Mutating a minibinder against a Porticoccaceae rhodanese domain

The target was a rhodanese domain-containing protein from a Porticoccaceae bacterium.

Target sequence: MDYLNLENLKLLSSHLKIIDLRHPNEASSLRINQKNIEVLSIPYYLLKTNLSNLNKETHYALYCKDGIMSRLQAGILKDKGFTKISVIRDLSEQT

Starting binder, a 64-residue minibinder: PSEEEIRELKRDIINAKRTIRRIKRYIREEESPEIVEYRKENLMLAMRLLAELKRELAEAEAQQ

This is the structural model for those sequences.
């Protein structure tokens, strides 16, 4: 499993997109302002219905608060043929 | 295994247990059968992850 923190995100940003897996309540209060990185808000329970909208050649970094759901969804995406999947462990910009 | 690795495993176990409780609550409250089924799939994966983390922690502590 490829884990990313904030420094790694800045280094790998060229075609990296973030998928925010959190519930809409948490996503609406989301404070992710990673410059030059697109953030897709797709709650984990809608990921399956959105798979056809995702590009298997794109590097996706999955985010949730504690990293558990991101690890689960990363496994599902890899089983579906996504080969460039990472999990974000730390977005502590606000400290 | 390092002290940091063991600490990470313990944190992951706590978070996995919290995630399992949250998914169970969402299943109980959800009316859509399709969403319920997807949440049940995630619950099963989360329970498997918890078991794997507990096994890894036990092995790591036995080697300390």
């Amino acid at each position: 499993m490829d884990y990313l923190n904030l420094e790694n995100l800045k280094l790998l940003s060229s075609h990296l997109k973030i998928i925010d897996l959190r519930h809409p309540n948490e996503a609406s209060s989301l404070r992710i302002n990673q410059k030059n990185i697109e953030v897709l808000s797709i709650p984990y329970y809608l990921l399956k219905t959105n798979l056809s909208n995702l590009n298997k050649e794109t590097h996706y970094a999955l985010y949730c608060k504690d990293g558990i759901m991101s690890r689960l969804q990363a496994g599902i995406l890899k089983d579906k043929g996504f080969t460039k999947i990472s999990v974000i462990r730390d977005l502590s910009e606000q400290t | 295994p390092s002290e940091e690795e063991i600490r990470e495993l313990k944190r992951d176990i706590i978070n996995a247990k919290r995630t399992i409780r949250r998914i169970k609550r969402y299943i109980r409250e959800e009316e859509s059968p399709e969403i319920v089924e997807y949440r049940k799939e995630n619950l099963m994966l989360a329970m498997r992850l918890l078991a794997e983390l507990k096994r890894e922690l036990a092995e790591a502590e036995a080697q300390q």

All structures and binding effects described here, however plausible, were computed rather than measured.

Trial 1. Predicted engagement of the target by the E8D variant remained about the same. In the binder's first helix, E8 had formed a salt bridge with target R89, which the shorter aspartate did not maintain. That bridge therefore seemed dispensable, and the starting design remained the baseline.

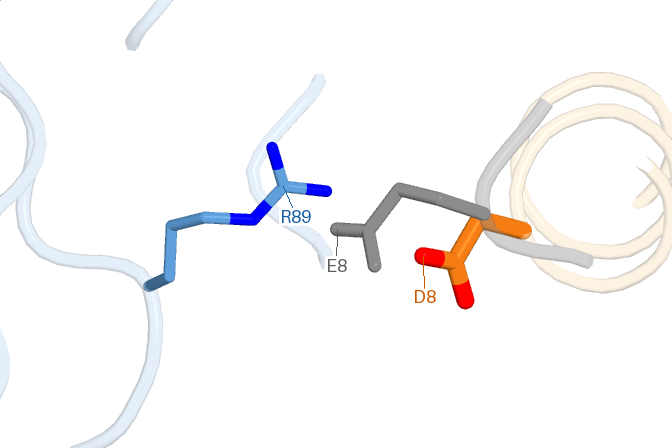
E8D near target R89, with the old side chain in gray, the new one in orange and target residues in blue. Here and below, any dashes link polar atoms that lie close in one sampled model; the text follows the consensus of the predictions, so the two can differ.

Trial 2. After R25E+R39L, predicted binding improved greatly. Position 25, in the first helix, made no stable contact either way. In the second helix, R39 had rested against target Y45, whereas leucine reached both target Y44 and Y45, and binder I35 gained contact with target L46. A nonpolar side chain plausibly suited this aromatic patch, although neither mutation was tested alone. The pair became the baseline.

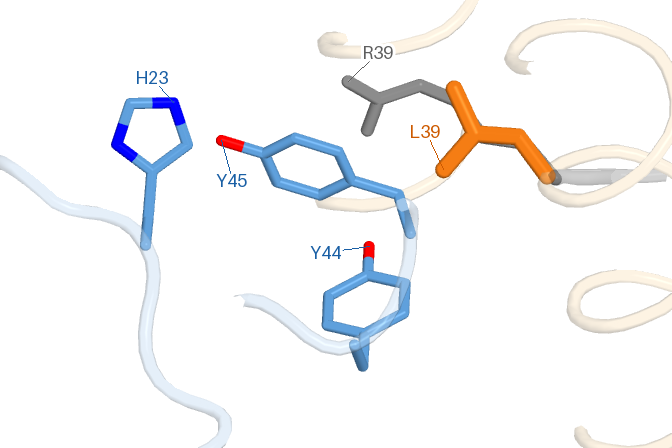
R39L with target H23, Y44 and Y45.

Trial 3. The A46K variant was predicted to bind far more loosely. A46, in the second helix, had just grazed target L72, and with lysine there the complex could not be modelled reliably. A long, charged side chain probably did not fit beside that leucine. The mutation was dropped.

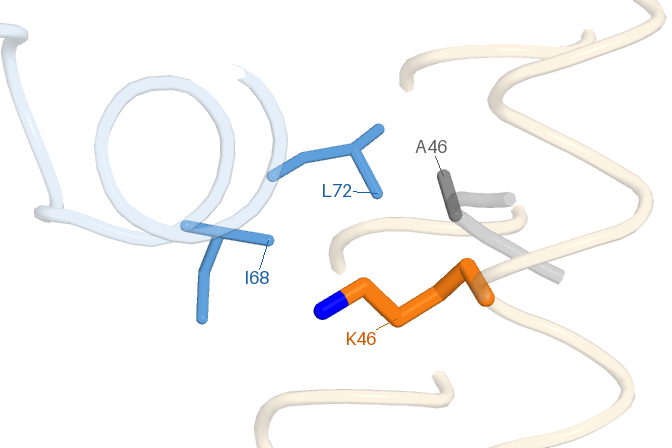
A46K with target I68 and L72.

Trial 4. Our calculations indicated that A16M disfavored complex formation. Methionine in the first helix leaned on target I68, which alanine had only brushed, but binder L49 lost its own contact with I68. The extra bulk may have displaced a useful neighbor, and A16 was kept.

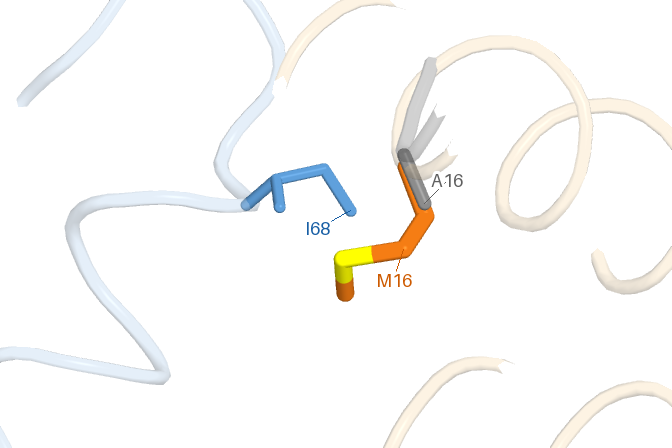
A16M beside target I68.

Trial 5. In the Y26I+I35Y variant, predicted recognition of the target was much poorer. Binder Y26 had lain against target H23 and Y44, while isoleucine scarcely reached Y44. Tyrosine at 35 kept contact with target Y45 and hydrogen-bonded to its backbone, but gave up target L46. Binder L39 also lost both target tyrosines, and the E8 salt bridge disappeared. The new hydrogen bond apparently could not offset these losses, and both mutations were discarded.

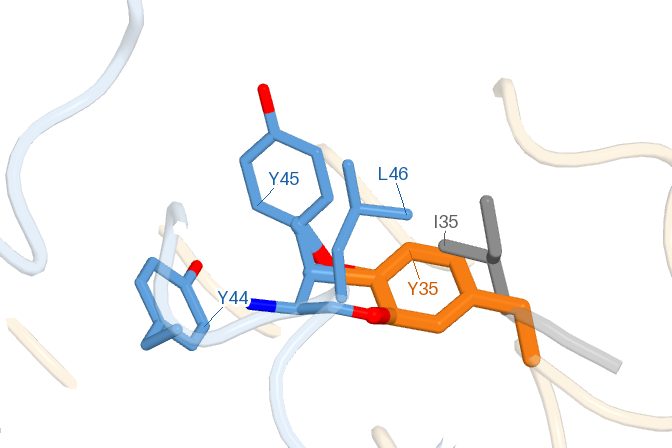
I35Y with target Y44, Y45 and L46.

Trial 6. Y26L registered as a predicted affinity gain. Near the end of the first helix, leucine traded the tyrosine's contacts with target H23 and Y44 for one with target Y45. It may have fitted the aromatic patch better in this setting, though the contacts alone did not establish why. Y26L joined the baseline.

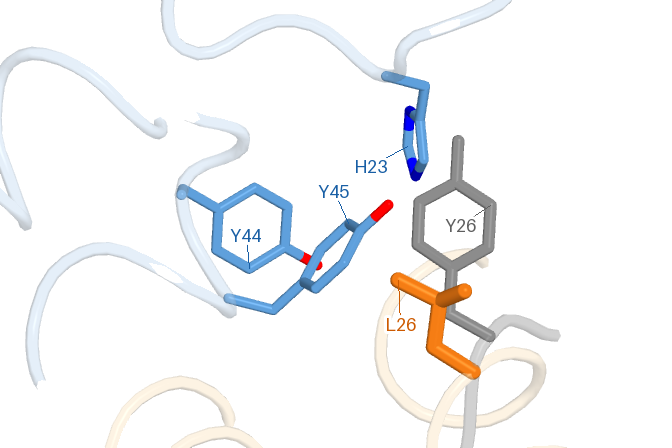
Y26L with target H23, Y44 and Y45.

Trial 7. Modelled engagement by the N15K+M44I+A51R variant was essentially unchanged. In the first helix, K15 preserved the asparagine's contacts with target D66 and I68 and added a salt bridge to target E93. Binder positions 44 and 51 stayed clear of the target. The added bridge brought no evident net benefit, so the baseline stood.

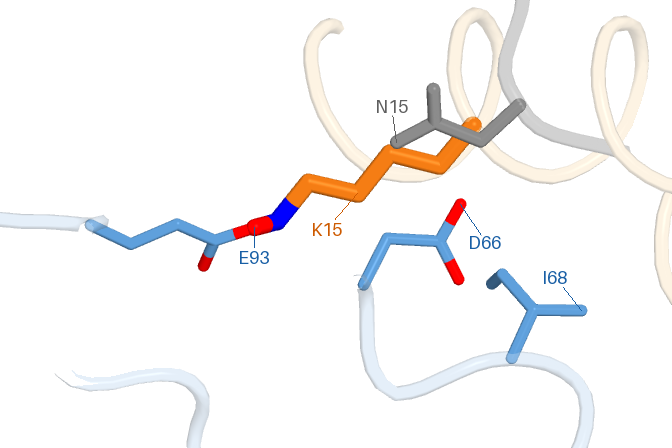
N15K with target D66, I68 and E93.

Trial 8. After A16I+R22K+I23E, predicted binding fell sharply. In the first helix, I16 pressed on target I68, and binder L49 lost that contact, as it had with A16M. K22 failed to keep the arginine's salt bridge to target E26. E23 only skimmed target Y44 and M69, where isoleucine had nestled against M69, and binder L26 lost target Y45. Crowding, a broken ion pair and a charge on a nonpolar surface could each have contributed. None was retained.

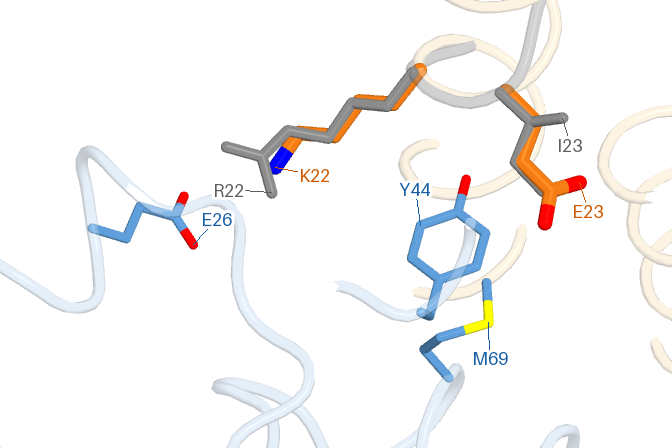
I23E and R22K with target E26, Y44 and M69.

Trial 9. I23K+L26E+L39Y was predicted to loosen binding greatly. Binder K23 still touched target M69, and both it and binder E26 hydrogen-bonded to target Y44, whose backbone also gained a bond from binder Y38. Y39 contacted the same tyrosines as leucine had, but binder I35 lost target Y45 and L46. Polar bonds seemed a poor exchange for nonpolar packing here, and the set was rejected.

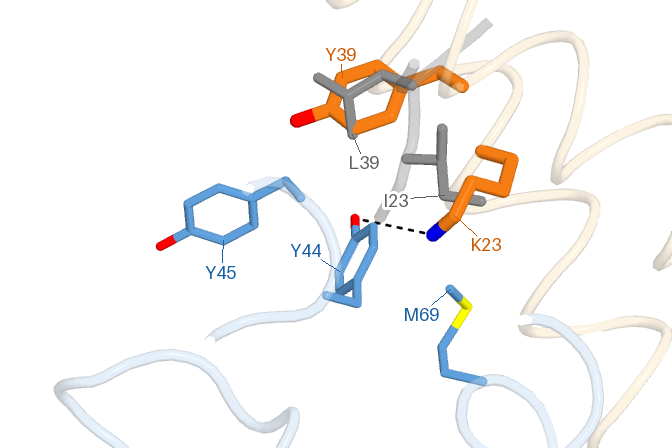
I23K and L39Y with target Y44, Y45 and M69.

Trial 10. Our calculations indicated that R11E+L26N+M44I was roughly neutral toward complex formation. Binder positions 11 and 44 had no lasting target contact. N26 replaced leucine's contact with target Y45 by a hydrogen bond to target Y44, which binder I23 now touched too. Position 26 could thus accept a polar residue in this combination. The baseline was unchanged.

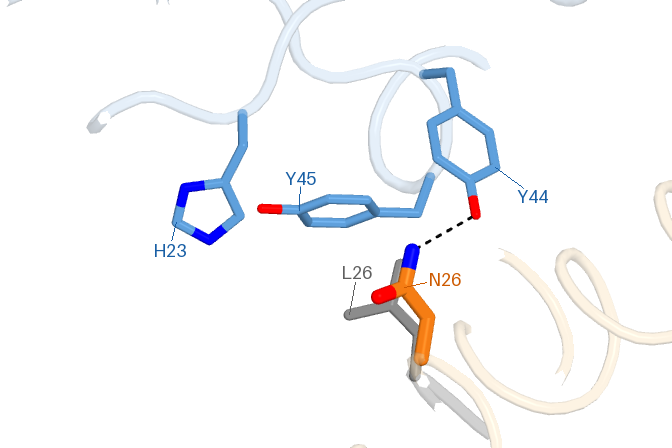
L26N with target H23, Y44 and Y45.

Trial 11. In the I14R variant, predicted recognition was intact. Neither side chain at this first-helix position engaged the target, which probably explained why adding a charge mattered so little. I14 stayed.

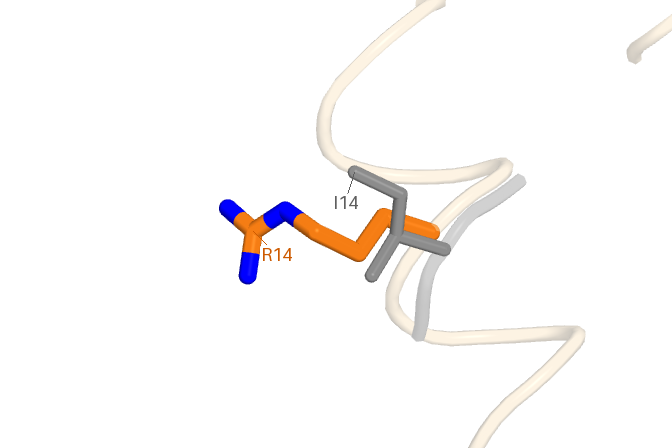
I14R, with no target residue close enough to be drawn.

Trial 12. R18F registered as having little effect on predicted affinity. The first-helix arginine had been in marginal contact with target D66, and phenylalanine found no stable partner. Little seemed to be lost or gained, and R18 was kept.

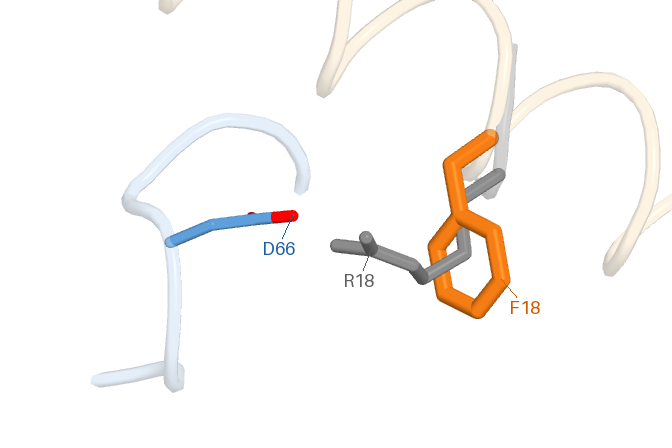
R18F near target D66.

Trial 13. Predicted engagement by the N15K+E37K+L49Y variant strengthened. In the second helix, L49 had touched target I68, whereas tyrosine covered target I68 and L72 and hydrogen-bonded to target R71. K15 kept the asparagine's partners, and position 37 made no contact. Nearby, binder T19 gained target M69, binder I23 shifted from M69 to target Y44, binder Y38 replaced I35 against target L46, and binder L26 left target Y45. A ring tipped with a hydroxyl suited the mixed surface at 49, making it a likely but unisolated contributor. All three mutations entered the baseline.

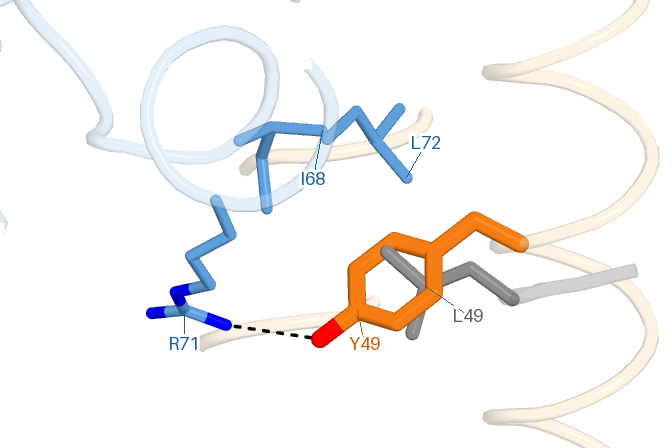
L49Y with target I68, R71 and L72.

Trial 14. After L39K+Y49L, predicted binding was reduced. K39 stayed against target Y45 and added a hydrogen bond to target H23. L49 touched target I68, R71 and L72 but could not supply the tyrosine's hydrogen bond. Either that loss or the return of a positive charge to position 39 could have been responsible. The baseline was retained.

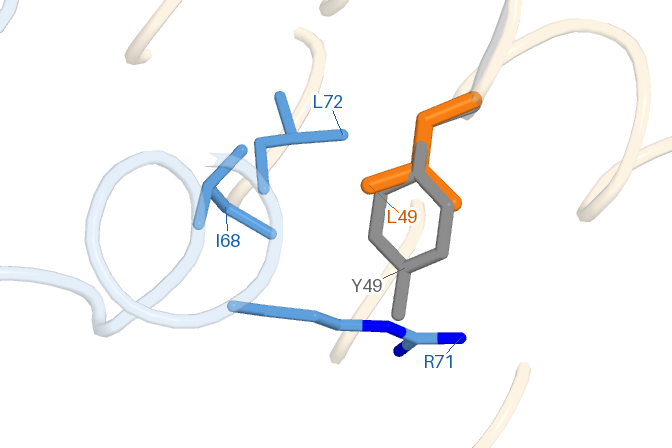
Y49L with target I68, R71 and L72.

Trial 15. The L26Y variant was predicted to bind about as tightly as the baseline. Leucine now lay against target H23. Tyrosine kept that contact and hydrogen-bonded to target E26, while binder L39 regained target Y44. Leucine's advantage in trial 6 thus appeared to depend on the surrounding sequence. L26 remained.

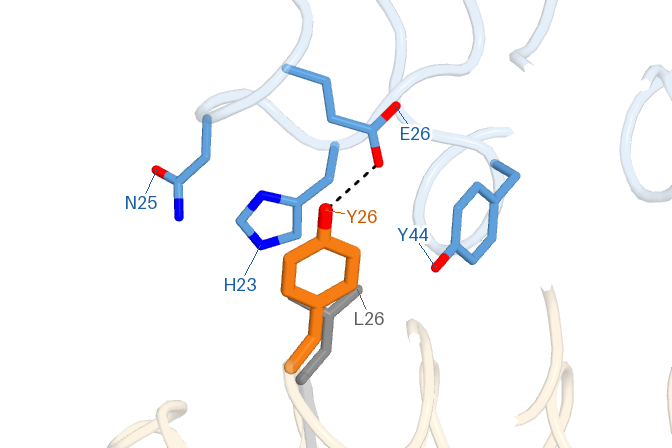
L26Y with target H23, N25, E26 and Y44.

Trial 16. Our calculations indicated that D12W+L26V+N42L disfavored complex formation. In the first helix, W12 spread over target Y3, G67, I68 and R71 but sacrificed the aspartate's salt bridge to R71. V26 only grazed target H23, Y44 and Y45. In the second helix, L42 kept target Y44 and M69 but lost the asparagine's contact with target Y45 and its hydrogen bond to target Q73. Neighboring contacts also rearranged. Added nonpolar surface apparently failed to replace well-matched polar pairs, and the set was dropped.

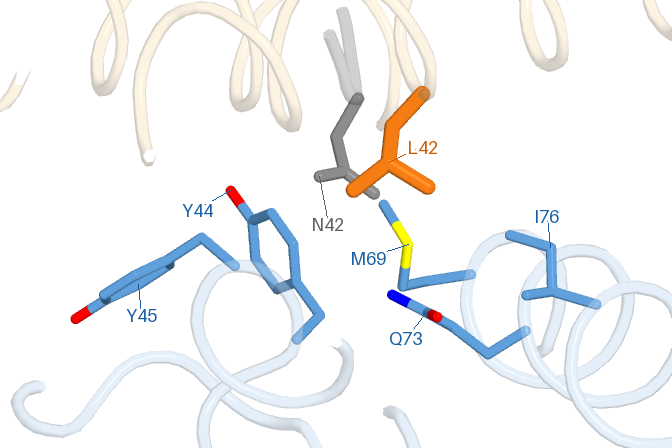
N42L with target Y44, Y45, M69, Q73 and I76.

Trial 17. In the K15R+L39M variant, modelled recognition was preserved. R15 kept contact with target D66 and I68, although its charge came close to target R71 and R89. M39 rested against target Y45 as leucine had. These conservative swaps seemed tolerated together, but were not adopted.

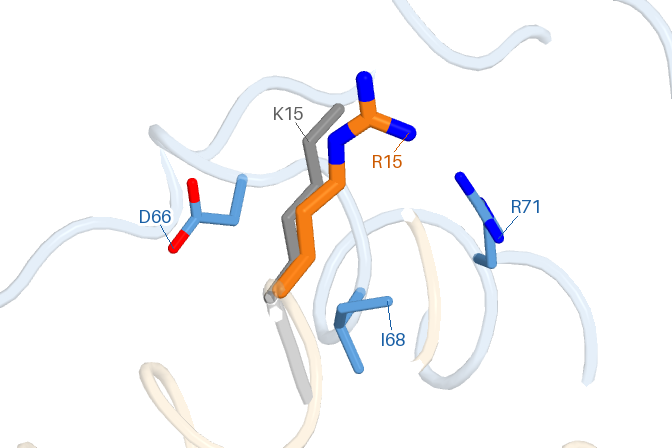
K15R with target D66, I68 and R71.

Trial 18. L45I registered as about neutral for predicted affinity. The second-helix leucine had lightly touched target L72 and I76, while isoleucine settled more firmly against L72 alone. One nonpolar contact may simply have substituted for another, and L45 stayed.

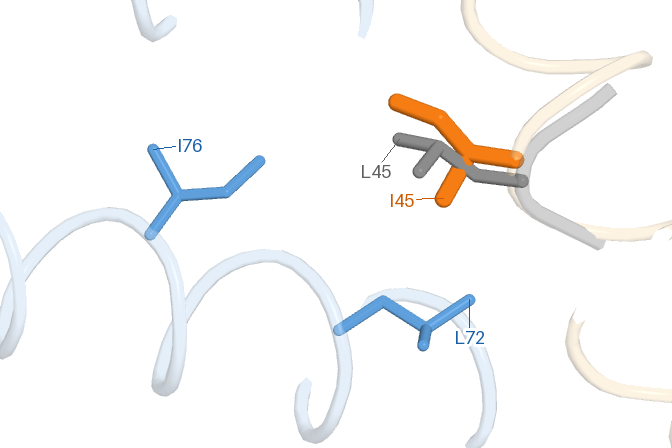
L45I with target L72 and I76.

The best design overall came from trial 13. It carried N15K+R25E+Y26L+E37K+R39L+L49Y and was predicted to bind far better than the starting binder.

Final sequence: PSEEEIRELKRDIIKAKRTIRRIKELIREEESPEIVKYLKENLMLAMRYLAELKRELAEAEAQQ

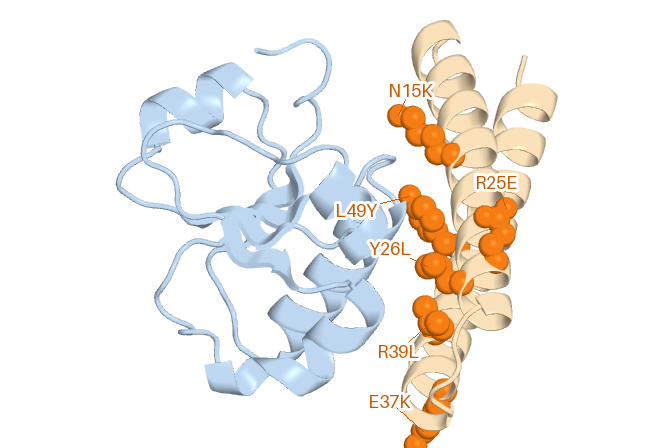
The final complex, with the target in pale blue, the binder in pale orange and side chains that differ from the start as orange spheres.

The predictions favored a binder whose two helices covered two largely nonpolar patches. Against target Y44 and Y45, they favored aliphatic side chains at binder positions 23, 35 and 39, alongside the untested Y38. Methionine appeared acceptable at 39, and the preference at 26 depended on context. Around target I68, M69 and L72, they favored small residues at binder 16 and 46, with T19 nearby and a tyrosine at 49 that could also reach target R71.

The favored design also kept binder D12 paired with target R71, binder R22 with target E26, and binder N42 with target Q73, although these were only changed in combinations. Binder E8 and R18 formed salt bridges in the final model, but each had been replaced at little predicted cost.

The predictions argued against bulk at 16 and lysine at 46 and, less directly, against charges at 23 or 39. New hydrogen bonds or salt bridges were no guarantee of a predicted gain, particularly when existing nonpolar contacts were lost.